The target was large ribosomal subunit protein uL29 from an Acidimicrobiia bacterium.

Target sequence: METKKLRGMKYADLVQELEDAKEELFNLRFQLATNQLDNTAEIGAVKKNVARIATIMREQEIAAWKAATSAKETADE

Starting antibody Fv, with heavy chain (HC) and light chain (LC) each numbered sequentially: VH: QVQLVQSGGGLVQPGGSLRVSCAASGFPLKDYHMDWVRQAPGKGFEWVGRSRLKKGKETTEYAASVRGRFTISRHTSEDLLYLELNTVKTEDTAVYFCARAMYDPELGSSTSGGFDIWGQGTMVTVSS VL: DIQMTQSPSSVSASVGDRVIITCRASQGILKYVAWYQQKPGRAPRLLIYDASNLHSGVPSRFSGRGSGTEFTLTINSLQPEDFATYYCQQDYLPPFTFGGGTKVEIK

Modelled complex:
């Protein structure tokens, strides 16, 4: 999935996308281990997708933390 | 017209079981995340759980207060959604709503919120 | 679980008044808030999603603002049909918790 599309997703949806991508990766590794009839480049592509989703989730987590911290600092004034 | 029509509900004794049904009309249920939300008499809302359907595979998620006791399922038609309430407690007394999570055309999928279509609600009363 | 603290719990207002309802989240949730209207004996109606997006068919006198931890719903010129209870909901992380509600009543 493109990075631009992932950045448009809600955090709760990204959590589900990550779980789905991890499940896909597991299934591809199982297919490789039992019968190598499919394109092995898919494993690499899915691994990169898992990492991309996790990075974007981290970016959103940091943004949420910064917003909460800024609001707290203003209220302490 | 797009709507969710609920059925089932009623009176059940503590420890008993009950099923609430939700029928989709005017849209394909298979394309949407579907949630159950309840409202105790005179109170606000509590999210109960979600059913996700992706490529024919259903995954479900529940609030801690009902996990292990309630089950969300879909039928083969994918236009029916169920909530099975098992081992019910008096605290489960509420109006139960099924709700459709919004679709995002750019993502080509349903999203985690807002709920743009709601069923009419089904009262479940757990007698003490 | 993310707590959504909604205020006020009720407000008495007249037709034409501007009404502001606030929700505060117990942690940062970016813009992931929806607002609903509920009339007695009825299912809720979605008004606002993603803090500020007006849902289709909702009058423009309704608006939402906020990001991070504080969010507001504004009814700019209250109409007779707006007397109802209003709820916020976070959709950042499950469980997708609701605010306690704000009842808007005729003064």
């Amino acid at each position: 999935m493109e990075t631009k599309k992932l950045r448009g997703m809600k955090y709760a949806d990204l959590v589900q996308e990550l779980e789905d991508a991890k499940e896909e990766l597991f299934n591809l590794r199982f297919q490789l281990a039992t019968n190598q009839l499919d394109n092995t480049a898919e494993i690499g592509a899915v691994k990169k997708n898992v990492a991309r989703i996790a990075t974007i989730m981290r970016e959103q987590e940091i943004a949420a933390w910064k917003a909460a911290t800024s609001a707290k600092e203003t209220a302490d004034e | 017209q797009v709507q969710l029509v609920q059925s089932g509900g009623g009176l059940v004794q503590p420890g008993g079981s009950l099923r609430v049904s939700c029928a989709a009309s005017g849209f394909p249920l298979k394309d949407y995340h579907m949630d159950w939300v309840r409202q105790a008499p005179g109170k606000g809302f509590e999210w109960v759980g979600r059913s996700r359907l992706k490529k024919g595979k259903e995954t479900t998620e529940y609030a801690a207060s009902v996990r292990g006791r309630f089950t969300i399922s879909r039928h083969t038609s994918e236009d029916l959604l169920y909530l099975e309430l098992n081992t019910v407690k008096t605290e489960d007394t509420a109006v139960y709503f099924c709700a459709r999570a919004m679709y995002d055309p750019e993502l080509g999928s349903s999203t985690s919120g807002g709920f743009d279509i709601w069923g009419q609600g089904t009262m479940v009363t757990v007698s003490s | 679980d993310i707590q959504m603290t909604q205020s006020p719990s009720s407000v008495s207002a007249s037709v034409g008044d501007r009404v502001i309802i606030t929700c505060r989240a117990s942690q940062g949730i970016l813009k992931y808030v929806a607002w609903y209207q509920q009339k007695p004996g009825r299912a809720p109606r979605l008004l606002i999603y993603d803090a500020s997006n007006l849902h289709s068919g909702v009058p423009s006198r309704f608006s939402g603002r906020g990001s991070g931890t504080e969010f507001t719903l504004t009814i700019n010129s209250l109409q007779p049909e707006d007397f109802a209870t209003y709820y916020c909901q976070q959709d950042y992380l499950p469980p997708f918790t609701f605010g306690g509600g704000t009842k808007v009543e005729i003064k």

All structures and binding outcomes here are in silico predictions, not measurements.

The first mutant, HC G113->S + LC L30->Y, was predicted to weaken binding relative to the starting design. LC L30, in CDR-L1, had lain against Q60, A63 and A64 on a target helix, whereas tyrosine reached only A64. Alanines offer a small nonpolar surface that plausibly suits leucine. HC position 113 grazed target K10 either way, and HC R52 lost its salt bridge to target D20. The starting design remained the current lead.

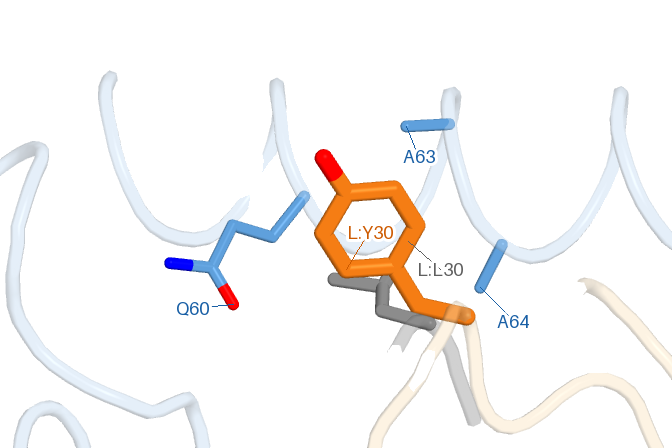
LC L30->Y beside target Q60, A63 and A64, with the old side chain gray, the new one orange and target residues blue. Here and below, any dashes link polar atoms that lie close in one sampled model; the text counts only contacts that most of the models share.

HC K54->A + HC K57->G + LC D91->E + LC Y92->L came out behind in the prediction. Removing the CDR-H2 lysines removed their salt bridges to target E17, D20 and E23. In CDR-L3, LC E91 still paired with target K10, and LC L92 still rested on target Y11 but lacked the backbone hydrogen bond to A12. New packing between HC T111 and target K10 apparently did not compensate.

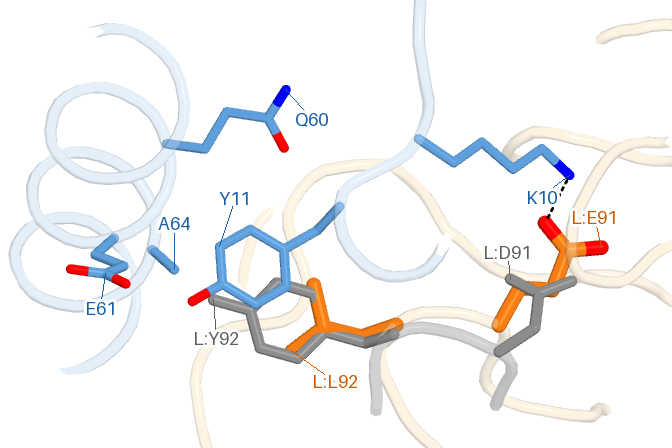
LC Y92->L and LC D91->E with target K10, Y11, Q60, E61 and A64.

LC Y32->K + LC D91->R was predicted to destabilize the complex severely, and no reliable binding pose emerged. Both original residues had held target K10, the tyrosine by packing and the aspartate through a salt bridge. Placing positive charges around a lysine probably turned attraction into repulsion.

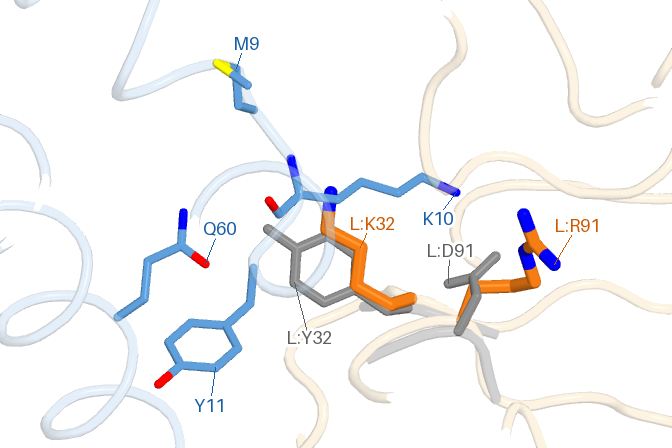
LC Y32->K and LC D91->R laid onto the earlier pose, with target M9, K10, Y11 and Q60.

The calculation disfavored HC S112->E + HC G113->A. HC S112, in CDR-H3, had hydrogen-bonded to target D13 through both its backbone and its hydroxyl. Glutamate made none of these bonds and merely brushed target K10, as did HC A113. An acid is a poor partner for an aspartate, which may account for the loss.

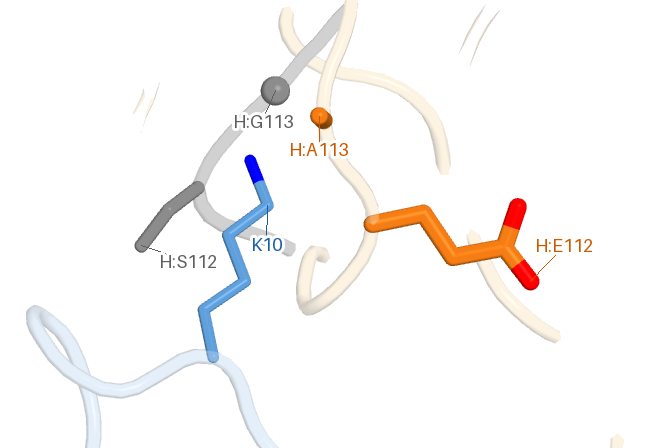
HC S112->E and HC G113->A near target K10, with the old binder laid onto the new pose.

HC T111->G + HC G113->N + LC L30->I + LC Y92->L fell far behind in the prediction. The heavy-chain residues had only skimmed the target around K10 and D13, while the light-chain pair had held the Q60 to A64 patch and Y11 and A12. The mutant could not be placed with confidence, so the responsible substitution was unclear.

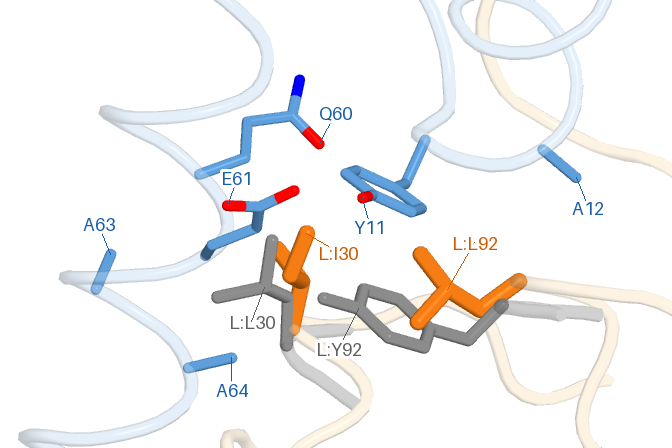
LC L30->I and LC Y92->L laid onto the earlier pose, with target Y11, A12, Q60, E61, A63 and A64.

HC L107->T + HC S112->P + LC Y92->D + LC L93->Q was predicted to be very harmful, and its pose was uncertain. HC L107 had covered target K5 and M9, and LC Y92 and LC L93 had packed against target Y11. More polar replacements would offer less hydrophobic surface. Proline also has neither the backbone NH nor the hydroxyl that serine could offer target D13.

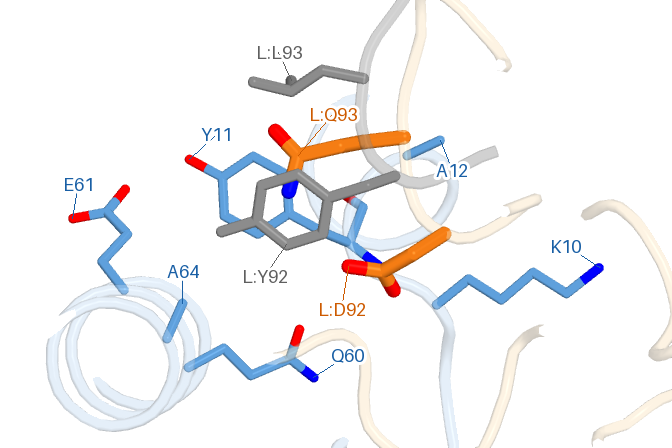
LC Y92->D and LC L93->Q with target K10, Y11, A12, Q60, E61 and A64.

For HC R52->L + LC I29->Y + LC L30->D + LC Y32->K, the prediction was much weaker binding, with no dependable pose. Leucine could not reproduce the hydrogen bond to target Q16 or the salt bridge to D20 made by HC R52. In CDR-L1, the substitutions put a bulky ring and an acid near target A64 and a positive charge near K10. Any of these could have contributed.

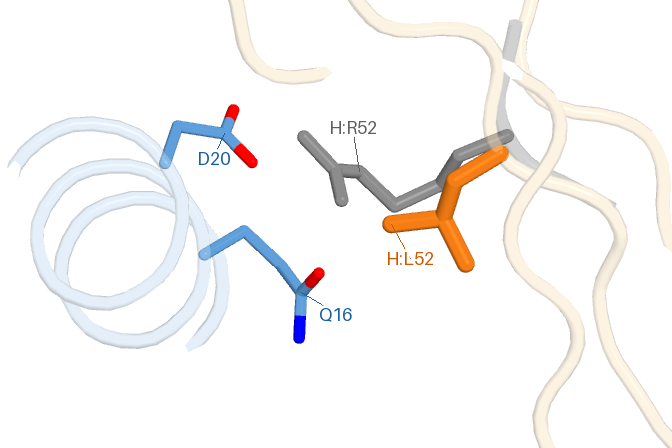
HC R52->L laid onto the earlier pose, with target Q16 and D20.

HC H33->Y + LC Y92->F was favored by the calculation and became the current lead. HC position 33, in CDR-H1, touched target D13 only lightly before and after. LC F92 kept both the packing on target Y11 and the backbone hydrogen bond to A12, so the tyrosine hydroxyl seemed dispensable. These essentially unchanged contacts did not explain the gain, and neither substitution was tested alone.

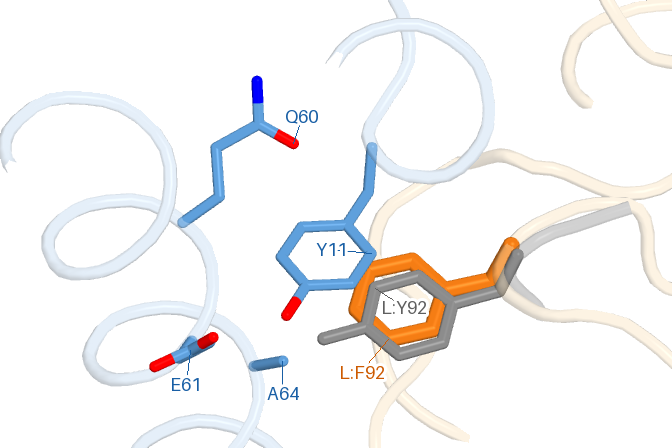
LC Y92->F with target Y11, Q60, E61 and A64.

Against this new lead, HC G113->Y + LC F96->W was predicted to weaken binding. HC Y113 packed against target K10, and LC W96 sat on target A12 as phenylalanine had. However, LC F92 lost its backbone hydrogen bond to target A12. The added bulk may have nudged CDR-L3 out of position.

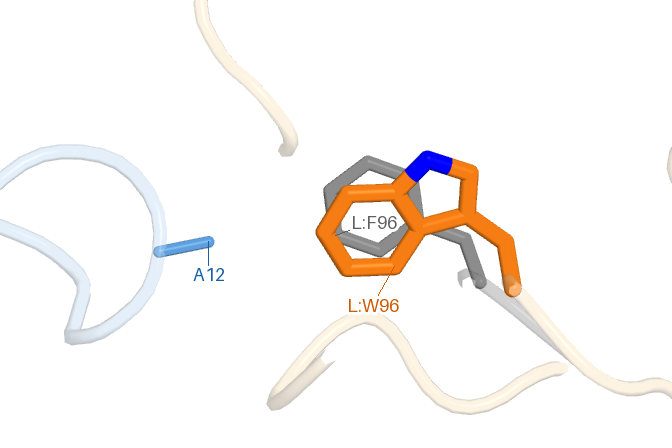
LC F96->W beside target A12.

HC L107->F + HC S112->N + LC F92->I + LC F96->W came out far behind in the prediction. HC F107 retained target M9 but traded K5 for E17. HC N112 still hydrogen-bonded to target D13 and added packing on A12 and D13, but lost the backbone bond to K10 that serine made in the current lead. LC I92 kept target Y11 without the backbone bond to A12, while LC W96 stayed on A12. Packing alone seemed a poor replacement for those backbone bonds.

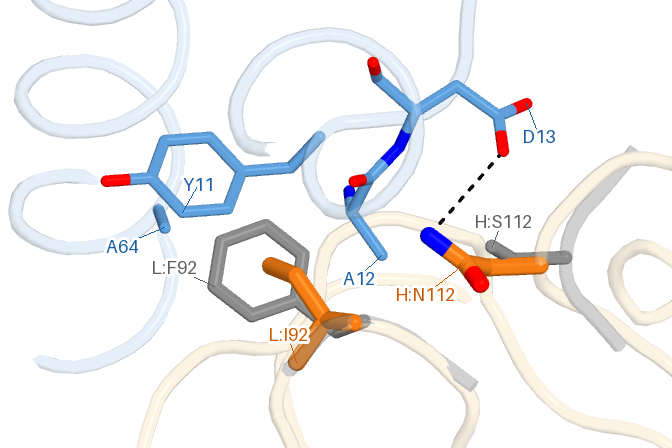
HC S112->N and LC F92->I with target Y11, A12, D13 and A64.

The calculation strongly disfavored HC K57->G + LC L30->F. Glycine gave up the salt bridge to target E23, while phenylalanine covered the same target Q60, A63 and A64 as leucine. Elsewhere, HC L107 gained contact with target G8, but LC D91 lost its salt bridge to target K10 and framework residue LC T69 left target A68. The larger ring may have shifted how the light chain was seated.

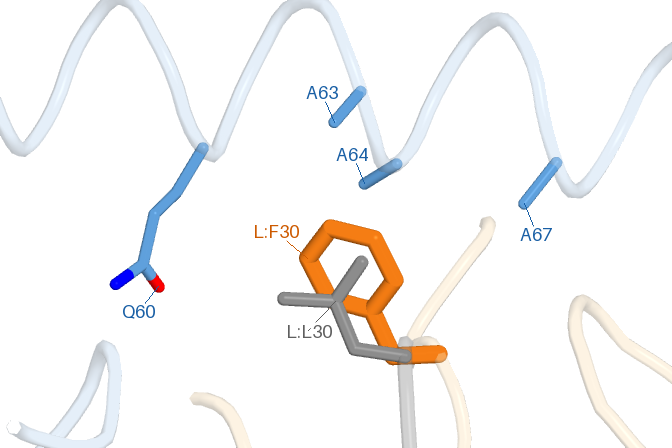
LC L30->F with target Q60, A63, A64 and A67.

HC R52->V + HC T59->R + LC L30->F + LC L93->R was predicted to destabilize the complex greatly. HC V52 kept only packing on target Q16, and LC F30 reached only target A63. Yet HC R59 formed salt bridges with target D20 and E23, and LC R93 paired with target E61 while packing on and hydrogen-bonding to Y11. Other light-chain residues gained contacts too. The contacts did not readily explain so large a drop, but new salt bridges evidently did not guarantee a better prediction.

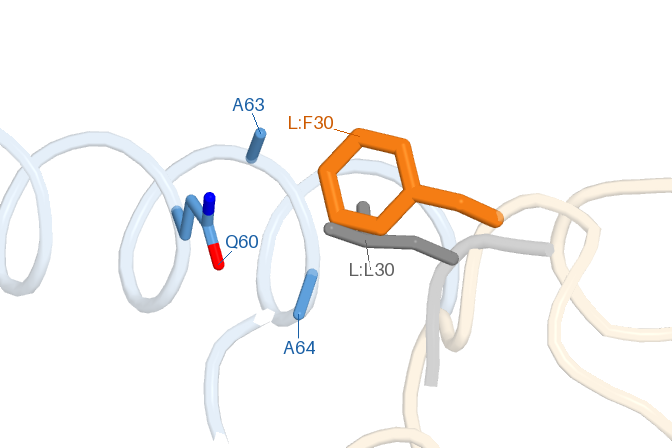
LC L30->F with target Q60, A63 and A64.

HC S112->A + LC L30->M was predicted to be harmful. Alanine kept a backbone hydrogen bond to target D13 but had no hydroxyl for the side-chain bond. It packed on target K10, whose backbone bond to the binder passed to HC G113. Methionine held only target Q60, leaving A63 and A64. Either loss could explain the result.

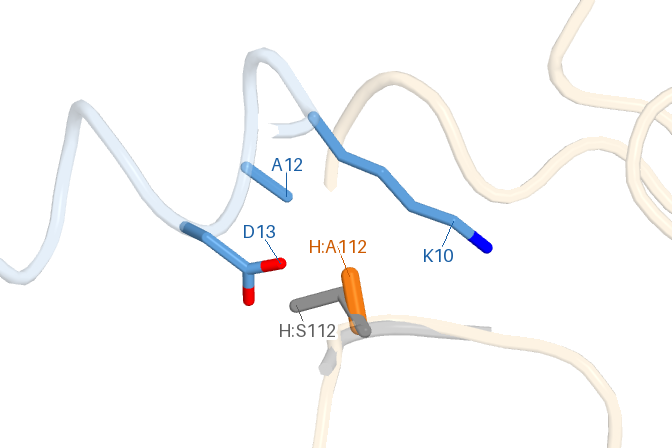
HC S112->A with target K10, A12 and D13.

HC Y33->F + HC E106->D + LC Y32->N + LC F92->Q was predicted to be harmless, about level with the current lead, and was not carried forward. LC N32 replaced packing on target K10 with a hydrogen bond, and LC Q92 preserved both the target Y11 contact and the backbone bond to A12. Neither site seemed to require an aromatic ring. HC F33 still grazed target D13, HC D106 lost a faint contact with target K5, and HC L107 picked up target G8.

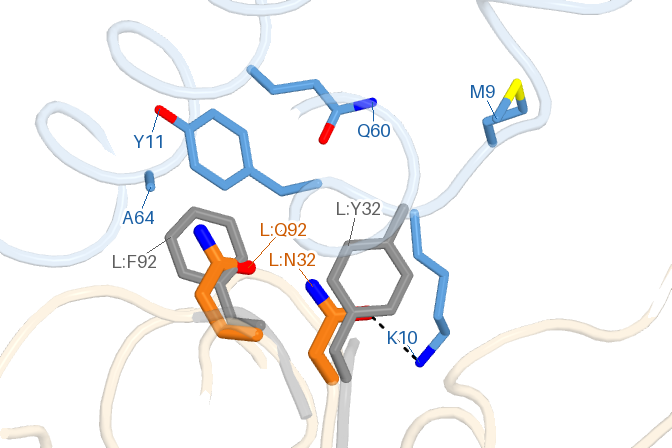
LC F92->Q and LC Y32->N with target M9, K10, Y11, Q60 and A64.

With HC S112->P + LC L30->R, predicted binding weakened sharply and no trustworthy pose was found. Proline again removed the groups that could donate hydrogen bonds to target D13. Arginine brought a long, charged side chain to the alanine-rich target patch that leucine had covered. Both were plausible causes.

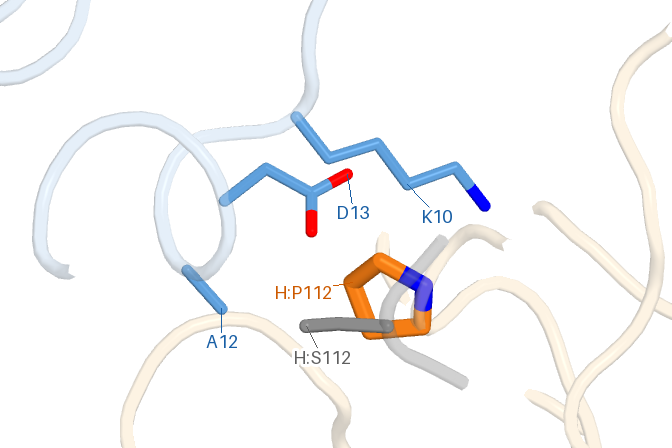
HC S112->P with target K10, A12 and D13.

HC R52->F + HC T59->I + HC L107->H + LC F92->M was heavily disfavored by the calculation. HC F52 packed on target Q16 without arginine's polar bonds to Q16 and D20, and HC I59 remained marginal. HC H107 only brushed target K5 and G8, giving up M9. LC M92 kept target Y11 but lost the backbone bond to A12. A new hydrogen bond from HC Y33 to target D13 was apparently too little to offset these losses.

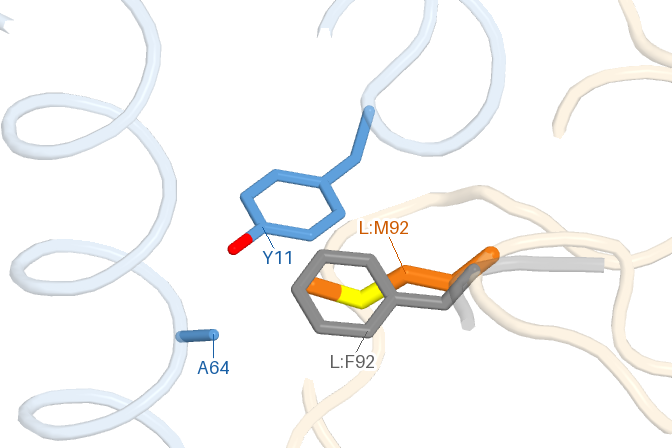
LC F92->M with target Y11 and A64.

HC L53->N + HC S109->T + HC T111->S + LC P94->K was predicted to strengthen binding and became the current lead. In CDR-L3, proline had only grazed target A12, whereas the long, flexible LC K94 hydrogen-bonded to target Q16. That bond was a plausible source of the gain, though it was not isolated. HC positions 53 and 109 made no lasting target contact, and HC S111 lost threonine's hydrogen bond to target D13. The salt bridges from HC K54 to target D20 and HC K57 to target E23 also disappeared, suggesting that they were not essential.

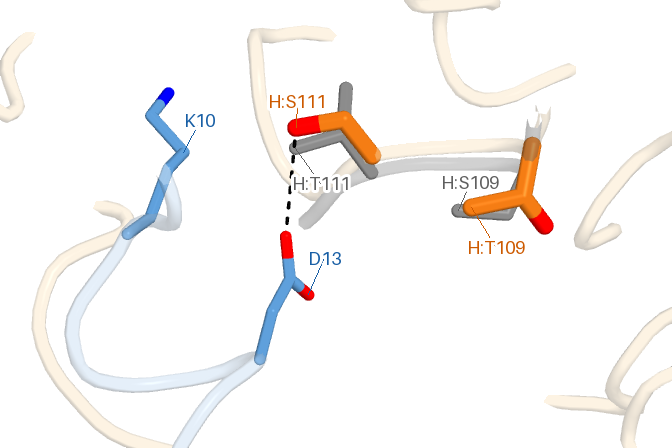
HC T111->S and HC S109->T with target K10 and D13.

HC S112->N + LC F92->R landed far behind that lead in the prediction, without a credible pose. The original residues had hydrogen-bonded to target D13 and A12, respectively. Asparagine had reached target D13 in an earlier mutant, so arginine's charge near target K10 and Y11 may have been the greater problem, but the two effects could not be separated.

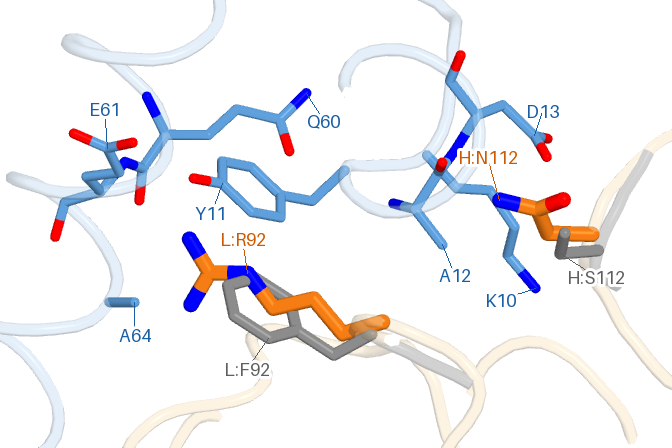
LC F92->R and HC S112->N laid onto the earlier pose, with target K10, Y11, A12, D13, Q60, E61 and A64.

The best design overall carried HC H33->Y + HC L53->N + HC S109->T + HC T111->S + LC Y92->F + LC P94->K. It came out ahead of the start in the prediction, with a moderately confident modelled interface.

Final sequence: VH: QVQLVQSGGGLVQPGGSLRVSCAASGFPLKDYYMDWVRQAPGKGFEWVGRSRNKKGKETTEYAASVRGRFTISRHTSEDLLYLELNTVKTEDTAVYFCARAMYDPELGTSSSGGFDIWGQGTMVTVSS VL: DIQMTQSPSSVSASVGDRVIITCRASQGILKYVAWYQQKPGRAPRLLIYDASNLHSGVPSRFSGRGSGTEFTLTINSLQPEDFATYYCQQDFLKPFTFGGGTKVEIK

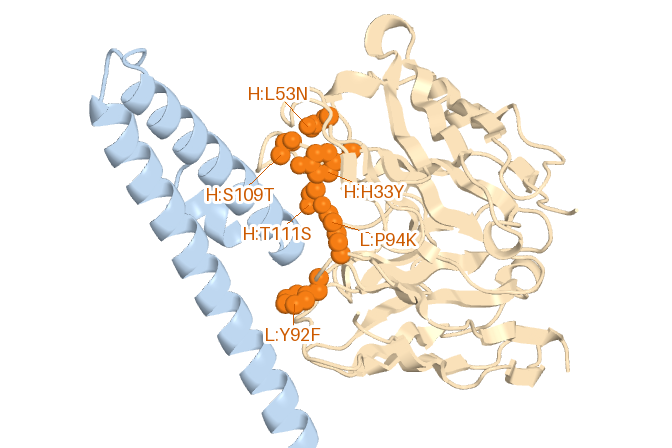
The whole final complex, with the target pale blue, the binder pale orange and side chains that differ from the start as orange spheres.

The predictions favored a binder centered on target K10 through D13. Around target K10, they favored acids at LC D50 and LC D91, with a neutral partner, tyrosine or asparagine, at LC position 32. For target Y11 and A12, they favored LC L93, LC F96 and a residue at LC position 92 that kept the backbone hydrogen bond. Phenylalanine, tyrosine and glutamine could do this, whereas leucine, isoleucine and methionine did not in the mutants tried. Target D13 was best served by the small hydrogen-bonding HC S112.

Around that core, the calculation favored HC R52 against target Q16 and D20, LC K94 reaching target Q16, and leucines on the nonpolar patches: HC L107 on target K5 and M9, and LC L30 on target Q60, A63 and A64.

The predictions argued against positive charge beside target K10, proline or an acid facing target D13, and hydrophobic replacements for HC R52. Every mutant that altered LC L30, HC S112 or HC G113 also fell behind. Because substitutions always came in combination, these preferences are inferences from recurring patterns.